The target is a heavy-metal-associated domain-containing protein from Micrococcales.

Target sequence: MATTNFLVSGMHCGGCANTVRQRVEQVPGVRGLTVDPSTGMLAVDGDEDLDGAAVLAAVEQAGYEAVRA

Starting antibody Fv, with each chain numbered sequentially: VH: QVQLVQSGSELKKPGASVKVSCKASEYTIDNSMINWVKQAPGQGFEWMGWIHLEPGDLTYAQGFTGRFVFSLDTSVSTAYLQISSLKAEDTATYYCANARNGALSYWGQGTTVTVSS VL: DVVMTQTPPSLPVNPGEPASISCRSSQSLQQSDYTIKLHWYLQKPGQSPQLLIYKVSNRFSGVPDRFSGSGSGTDFTLKISWVEAEDVGVYFCSQRRDMRTTFGGGTKLEIK

Backbone model:
């Protein structure tokens, strides 16, 4: 179990954070997450083999853009 | 494949208002955003900002925070750009565009607004 | 805001010749994971812009392989290994750091 951090751009509200959370929660290997729209931090708790590229893709499917921190 | 269809060109007098529409195709629209871009005649592009189709989050570029309003009608998958108190400098072609892979991948056909006395 | 400077502003070429367009940003476009959101568009006469290259070097769907992009940091290049008549138009670079877009001033490619 490891935490991987991402910086998400474009979130300006709590509803934005929920949209991101909903998409990222569906990525295989995700066990938990925290989204802070004020800083753009997305912290993902997951399996050691969690695919970081899949998390990035999920953020983009939610309409936002991210990089690994 | 996203297809964006914009409303027709408009001829306006200074001081009037215009509302440009951008309808996303019925086939697929992700929970992504619509970007608005201005191109004055013979000029390059100015990004005006974006509006997220869900949950209605938005951002305006510097210089477009006054007379310019983005809005949505989700019941018809349509984004709008409203420009009030039109000036001669607002004469331009306005594009909507959908971002994919971090780039403006799909563009509407453009709506030309002409402001003349 | 990030300023994008394009050169040359006009590029007359003969068909079959190579072409090269330069784009420089006022600050580095590299992000923490080395992602660079630098893109190239073509606006053919009377048309909407179309995406050619995204994230420096990735060709968008349907773009011929004679188009290529390269660069890093603040300096980026679009190359056409040989120019065809259908390539005429205005080429624009752009950056989209933090979901805020700025465009270069454009390069008009013309057939001599």

All structures and binding effects described here are computed predictions, not laboratory measurements.

## Trial 1: heavy-chain 32, light-chain 37

Heavy-chain S32→P and light-chain K37→R together are predicted to strengthen binding greatly. In CDR-H1, S32 only grazes target G63, whereas the proline ring rests against both A62 and G63. In CDR-L1, arginine keeps the lysine's packing and salt bridge with target E65 and adds a hydrogen bond to the A66 backbone, plausibly because its broad guanidinium group can serve several acceptors at once. Either replacement could account for the gain, and both enter the template, the best design so far.

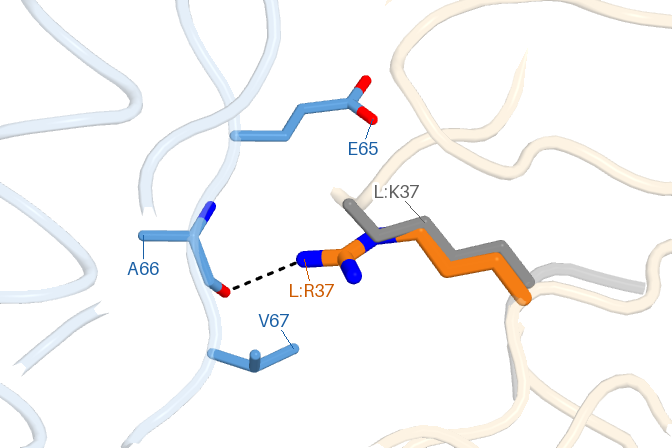
Light-chain K37→R beside target E65, A66 and V67, with the old side chain gray, the new one orange and target residues blue. Dashes in these pictures mark polar contacts in a single prediction; the text goes by what most predictions agree on, which may be fewer bonds.

## Trial 2: heavy-chain 52, light-chain 35

With heavy-chain H52→N and light-chain T35→E, computed binding goes down sharply. In the template, H52 of CDR-H2 hydrogen-bonds to the backbone of target A62 and lies against G63 and Y64, while T35 of CDR-L1 touches V67. The variant cannot be placed reliably, so its contacts are unknown. A charge beside hydrophobic V67 may be costly, but the two effects cannot be separated. The template stays.

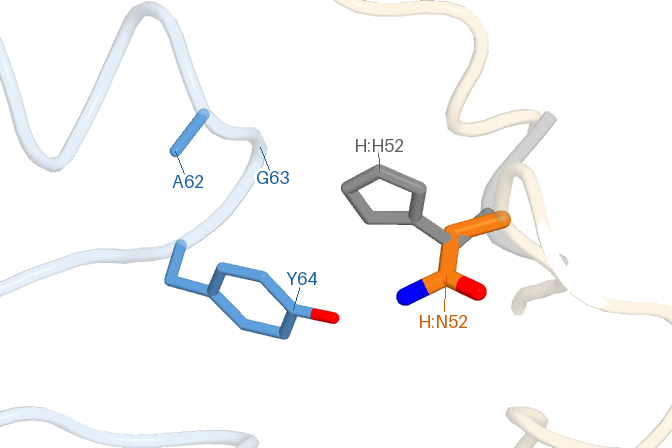
Heavy-chain H52→N near target A62, G63 and Y64, with the variant laid onto the earlier pose.

## Trial 3: light-chain 31 and 98

Light-chain Q31→Y and D98→N are predicted to weaken binding. Q31 in CDR-L1 sits against target V67, which the bulkier tyrosine only skims. In CDR-L3, residue 98 stays marginal, brushing target S9 and now E65. Light-chain D33 loses its hydrogen bond to the target R68 backbone, and a new one from the heavy-chain D30 backbone to target R23 apparently does not compensate. Neither replacement is kept.

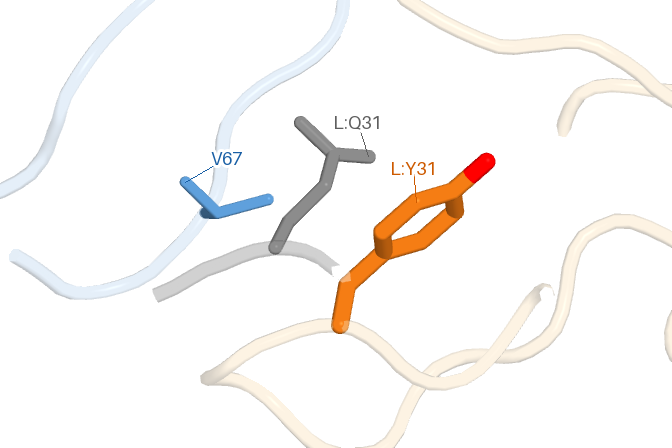
Light-chain Q31→Y next to target V67.

## Trial 4: heavy-chain 55, light-chain 98

The modelled interface improves with heavy-chain P55→V and light-chain D98→E. P55 in CDR-H2 has no stable contact in the template, but valine reaches target G15, where the lack of a side chain leaves room to approach. Heavy-chain D57 also gains a hydrogen bond to the target H12 backbone, perhaps because removing proline lets the loop adjust. E98, like the aspartate, hardly meets target S9. The contacts point toward valine without isolating it, and both replacements join the template.

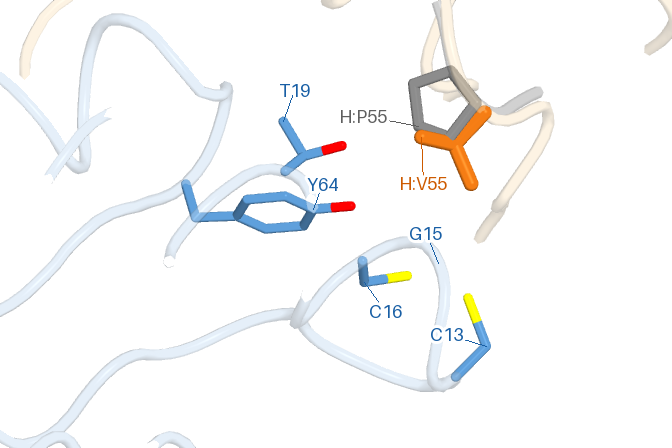
Heavy-chain P55→V with target C13, G15, C16, T19 and Y64.

## Trial 5: heavy-chain 57 and 102

Heavy-chain D57→E and G102→R have a strongly negative predicted effect. D57 in CDR-H2 hydrogen-bonds to the side chain and backbone of target H12 and nestles against C13 and C16. Glutamate keeps those bonds and reaches M11 and Y64, but leaves C13. In CDR-H3, G102 scarcely meets target E65, whereas arginine lies against it, forms a salt bridge with E60 and bonds to the A66 backbone.

Elsewhere, heavy-chain T59 loses its hydrogen bond to target H12, and light-chain D33 lets go of target R68. The longer side chains may win their contacts by displacing established ones. The template is unchanged.

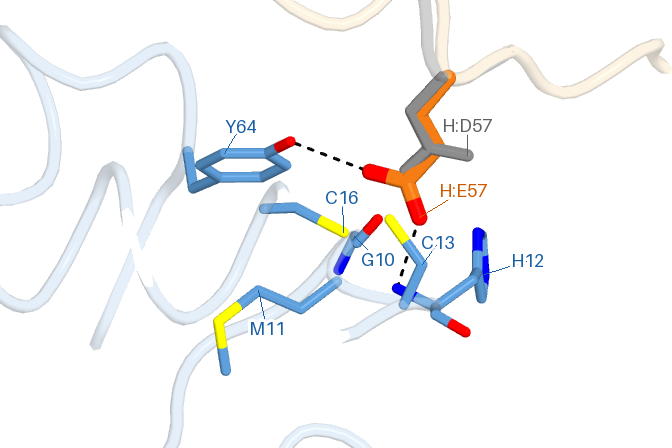
Heavy-chain D57→E among target G10, M11, H12, C13, C16 and Y64.

## Trial 6: heavy-chain 100, light-chain 31

Computed binding falls steeply with heavy-chain R100→L and light-chain Q31→Y. R100 in CDR-H3 lightly touches target E60, while leucine finds no lasting partner. Tyrosine preserves the contact with target V67, but light-chain D33 no longer rests on target R68. The heavy-chain N101 backbone loses its hydrogen bond to target E60, although light-chain K55 gains a salt bridge there. Removing a positive charge near this acidic residue may contribute to the decline. The pair is dropped.

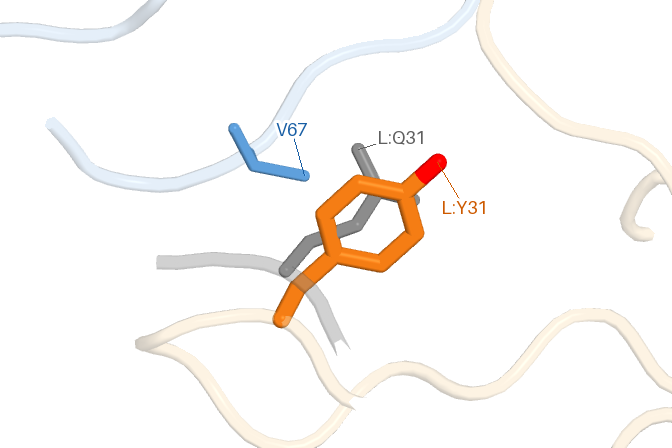
Light-chain Q31→Y alongside target V67.

## Trial 7: heavy-chain 57, light-chain 33

Heavy-chain D57→I and light-chain D33→G make the modelled interface deteriorate badly. Isoleucine cannot reproduce the aspartate's hydrogen bonds to target H12. Glycine has no side chain to replace that of D33 in CDR-L1, which lies along target V67 and R68 and bonds to the R68 backbone. The antibody adopts a different pose, with I57 against target M41 and G33 just reaching Q61, suggesting that at least one aspartate helps fix the orientation. Both aspartates stay.

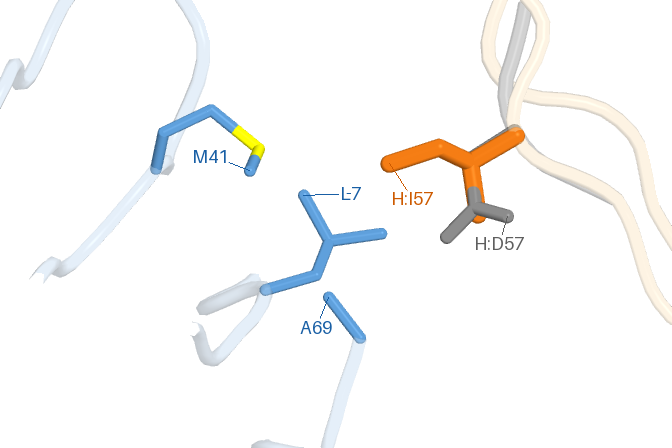
Heavy-chain D57→I with target L7, M41 and A69, the old binder laid onto the new pose.

## Trial 8: heavy-chain 55, light-chain 37

Heavy-chain V55→P and light-chain R37→K, both reversions, are predicted to weaken binding substantially. Proline gives up target G15. Lysine retains the salt bridge with target E65, but neither the packing there nor the bond to the A66 backbone. Heavy-chain N31, E54 and D57 lose contacts with target E60, R23 and C13, respectively, while heavy-chain I29 and H52 gain ones with R23 and G63. The result supports keeping valine and arginine without showing which matters more.

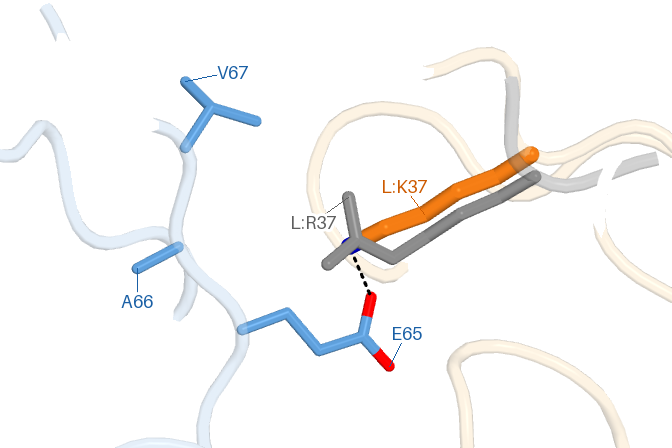
Light-chain R37→K beside target E65, A66 and V67.

## Trial 9: heavy-chain 54, light-chain 31

For heavy-chain E54→D with light-chain Q31→Y, the predicted effect is large and negative. E54 in CDR-H2 forms a salt bridge with target R23, which aspartate, one carbon shorter, seems unable to reach. Tyrosine loses its hold on target V67, and light-chain D33 and R37 lose their packing against target R68 and bond to A66, respectively. Since both chains suffer, neither replacement can be singled out. The template stands.

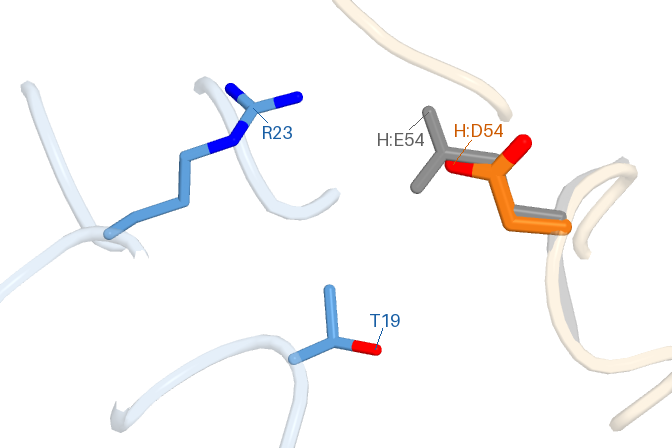
Heavy-chain E54→D near target T19 and R23.

## Trial 10: light-chain 33 and 99

Light-chain D33→S and M99→F lower computed binding markedly. In the template, D33 holds target V67 and R68, and M99 of CDR-L3 fits against S9, Y64 and E65. The variant has no dependable placement, so explanations are tentative: serine may be too short, or a rigid ring may fit poorly where flexible methionine adapts. Both are discarded.

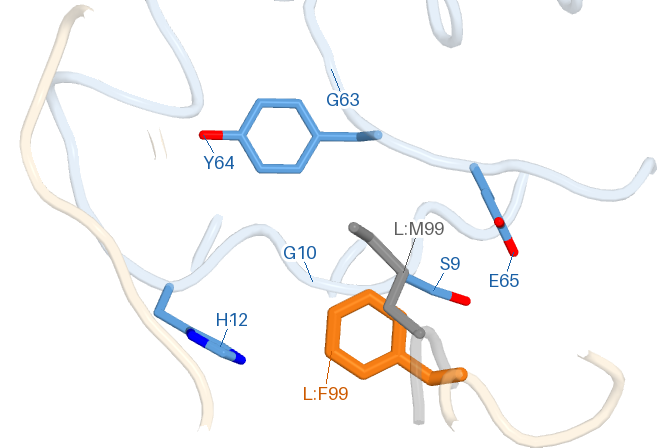
Light-chain M99→F with target S9, G10, H12, G63, Y64 and E65.

## Trial 11: heavy-chain 33 and 52

With heavy-chain M33→Y and H52→V, the modelled interface deteriorates severely. M33 in CDR-H1 covers target G63 and Y64, and H52 touches Y64 while bonding to the A62 backbone. Tyrosine might crowd this patch, and valine's side chain cannot hydrogen-bond, but the variant's pose is too uncertain to confirm either explanation. The template carries on.

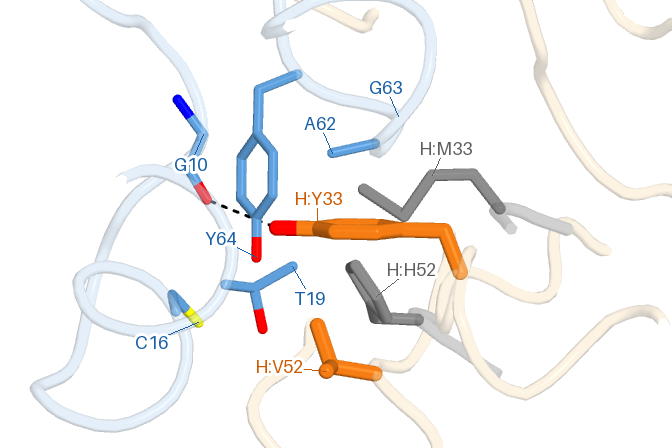
Heavy-chain M33→Y and H52→V with target G10, C16, T19, A62, G63 and Y64.

## Trial 12: heavy-chain 31, light-chain 98

Heavy-chain N31→Q and light-chain E98→L are predicted to weaken binding considerably. N31 in CDR-H1 hydrogen-bonds to the target E60 backbone, whereas the longer glutamine makes no persistent contact. Leucine remains peripheral at target S9. Heavy-chain D57 gains a bond to target Y64, but heavy-chain V55 leaves G15, light-chain D33 stops resting on R68, and light-chain R37 loses A66. Such scattered losses suggest a small shift across the interface. Neither replacement is retained.

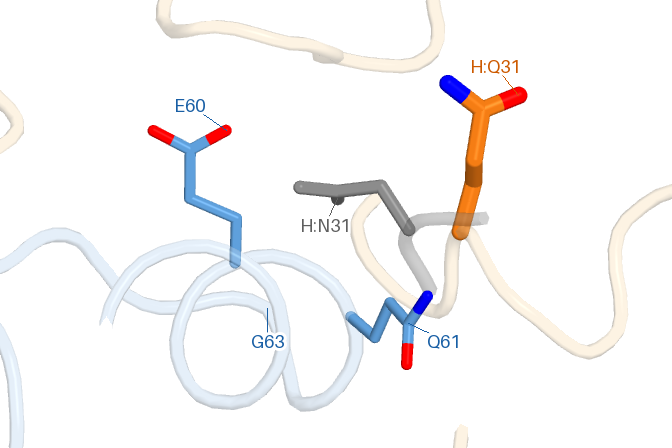
Heavy-chain N31→Q near target E60, Q61 and G63.

## Trial 13: heavy-chain 33 and 52

Computed binding goes up with heavy-chain M33→T and H52→N. Threonine trades methionine's packing against target G63 and Y64 for a hydrogen bond to the G63 backbone. Asparagine keeps the bond to the A62 backbone and adds one to Y64, as does heavy-chain D57. Small polar residues appear to suit this patch, even though heavy-chain N31 loses its bond to target E60, heavy-chain V55 leaves G15, and light-chain R37 loses its salt bridge with E65.

H52→N also appears in trial 2, so its partner there, or the surrounding sequence, probably explains the different outcome. Both replacements enter the template.

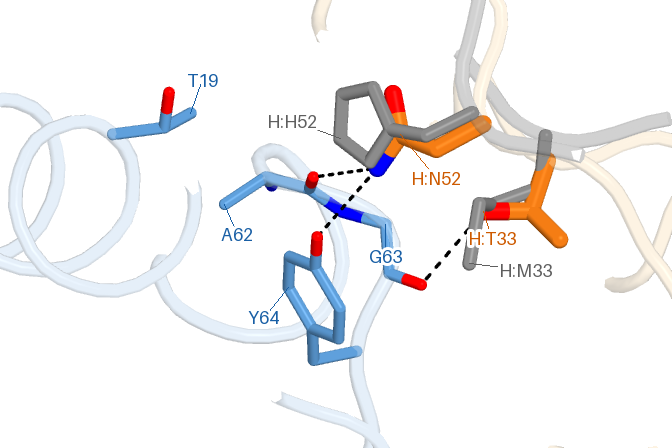
Heavy-chain H52→N and M33→T with target T19, A62, G63 and Y64.

## Trial 14: heavy-chain 30, light-chain 96

The predicted effect of heavy-chain D30→T and light-chain R96→I is strongly negative. Residue 30 in CDR-H1 only skirts target E60 and Q61, before and after. R96 in CDR-L3 lies against target E65 and forms a salt bridge with it, whereas uncharged isoleucine hardly reaches it. Light-chain R37 regains its own bridge to E65, but apparently cannot substitute. The template is retained.

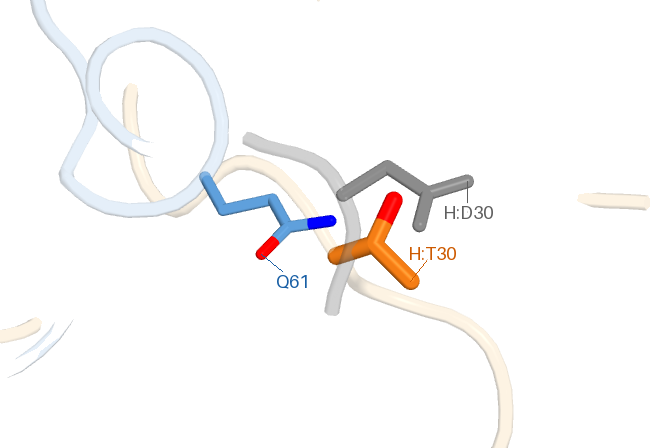
Heavy-chain D30→T near target Q61.

## Trial 15: light-chain 31 and 96

Combining light-chain Q31→Y and R96→I sends computed binding far down. Tyrosine maintains the contact with target V67, while isoleucine again forfeits the salt bridge and close fit with E65. That loss is the likelier cause, although tyrosine has never appeared in an improved variant either. Both are set aside.

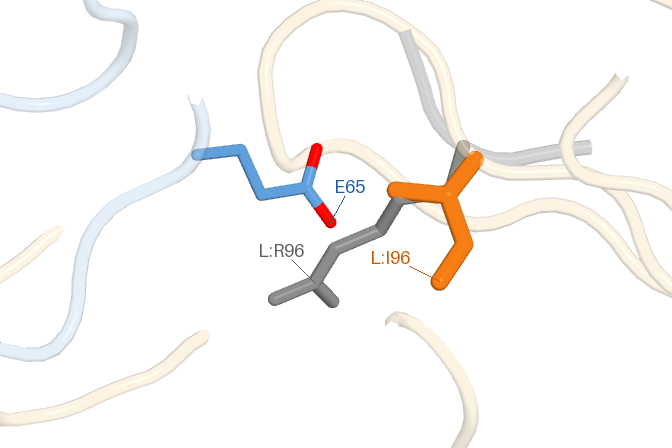
Light-chain R96→I beside target E65.

## Trial 16: heavy-chain 30, light-chain 96

Heavy-chain D30→N and light-chain R96→N are predicted to weaken binding greatly. Residue 30 remains at the fringe of target E60 and Q61. N96 hydrogen-bonds to target E65 but lacks arginine's charge and packing. The decline comes despite light-chain R37 recovering its packing and salt bridge with E65, and heavy-chain W50 reaching target Y64. Each variant lacking R96 fares poorly, suggesting that a long, positive side chain matters here. The template stays.

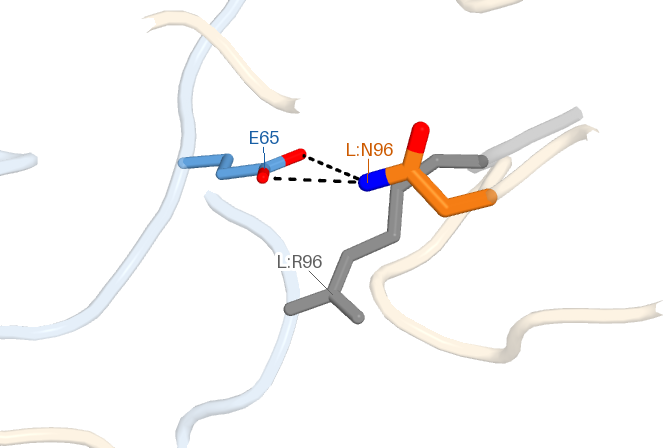
Light-chain R96→N beside target E65.

## The resulting design

The best design is the template from trial 13, carrying heavy-chain S32→P, M33→T, H52→N and P55→V with light-chain K37→R and D98→E. It is predicted to bind far more strongly than the starting antibody, and its interface is modelled with confidence.

Final sequence: VH: QVQLVQSGSELKKPGASVKVSCKASEYTIDNPTINWVKQAPGQGFEWMGWINLEVGDLTYAQGFTGRFVFSLDTSVSTAYLQISSLKAEDTATYYCANARNGALSYWGQGTTVTVSS VL: DVVMTQTPPSLPVNPGEPASISCRSSQSLQQSDYTIRLHWYLQKPGQSPQLLIYKVSNRFSGVPDRFSGSGSGTDFTLKISWVEAEDVGVYFCSQRREMRTTFGGGTKLEIK

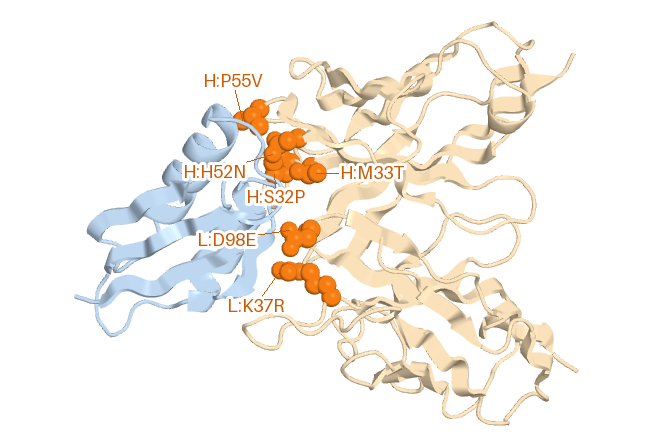
The whole final complex, with the target pale blue, the binder pale orange and side chains that differ from the start as orange spheres.

Along target E65 to A69, the predictions favor light-chain R96 pairing with E65, R37 bonding to the A66 backbone, and Q31, S32 and D33 following the rest of the stretch. Flexible light-chain M99 fits between target S9, Y64 and E65.

At target A62 to Y64, they favor compact heavy-chain residues: P32 for packing, and T33 and N52 for hydrogen bonds. Around target H12, they favor heavy-chain W50 for aromatic packing, with the short acid D57 and the hydroxyl of T59 as bonding partners. Heavy-chain E54 supplies a long acid for target R23, and the heavy-chain N101 backbone bonds to target E60.

Since every replacement was tested in a pair, individual cautions are inferences. The predictions argue against neutralizing light-chain R96, shortening light-chain D33 or heavy-chain E54, altering heavy-chain D57, and placing aromatic rings at light-chain 31 and 99 or heavy-chain 33. They also discourage long side chains that gain contacts at the expense of those holding target H12 and R68.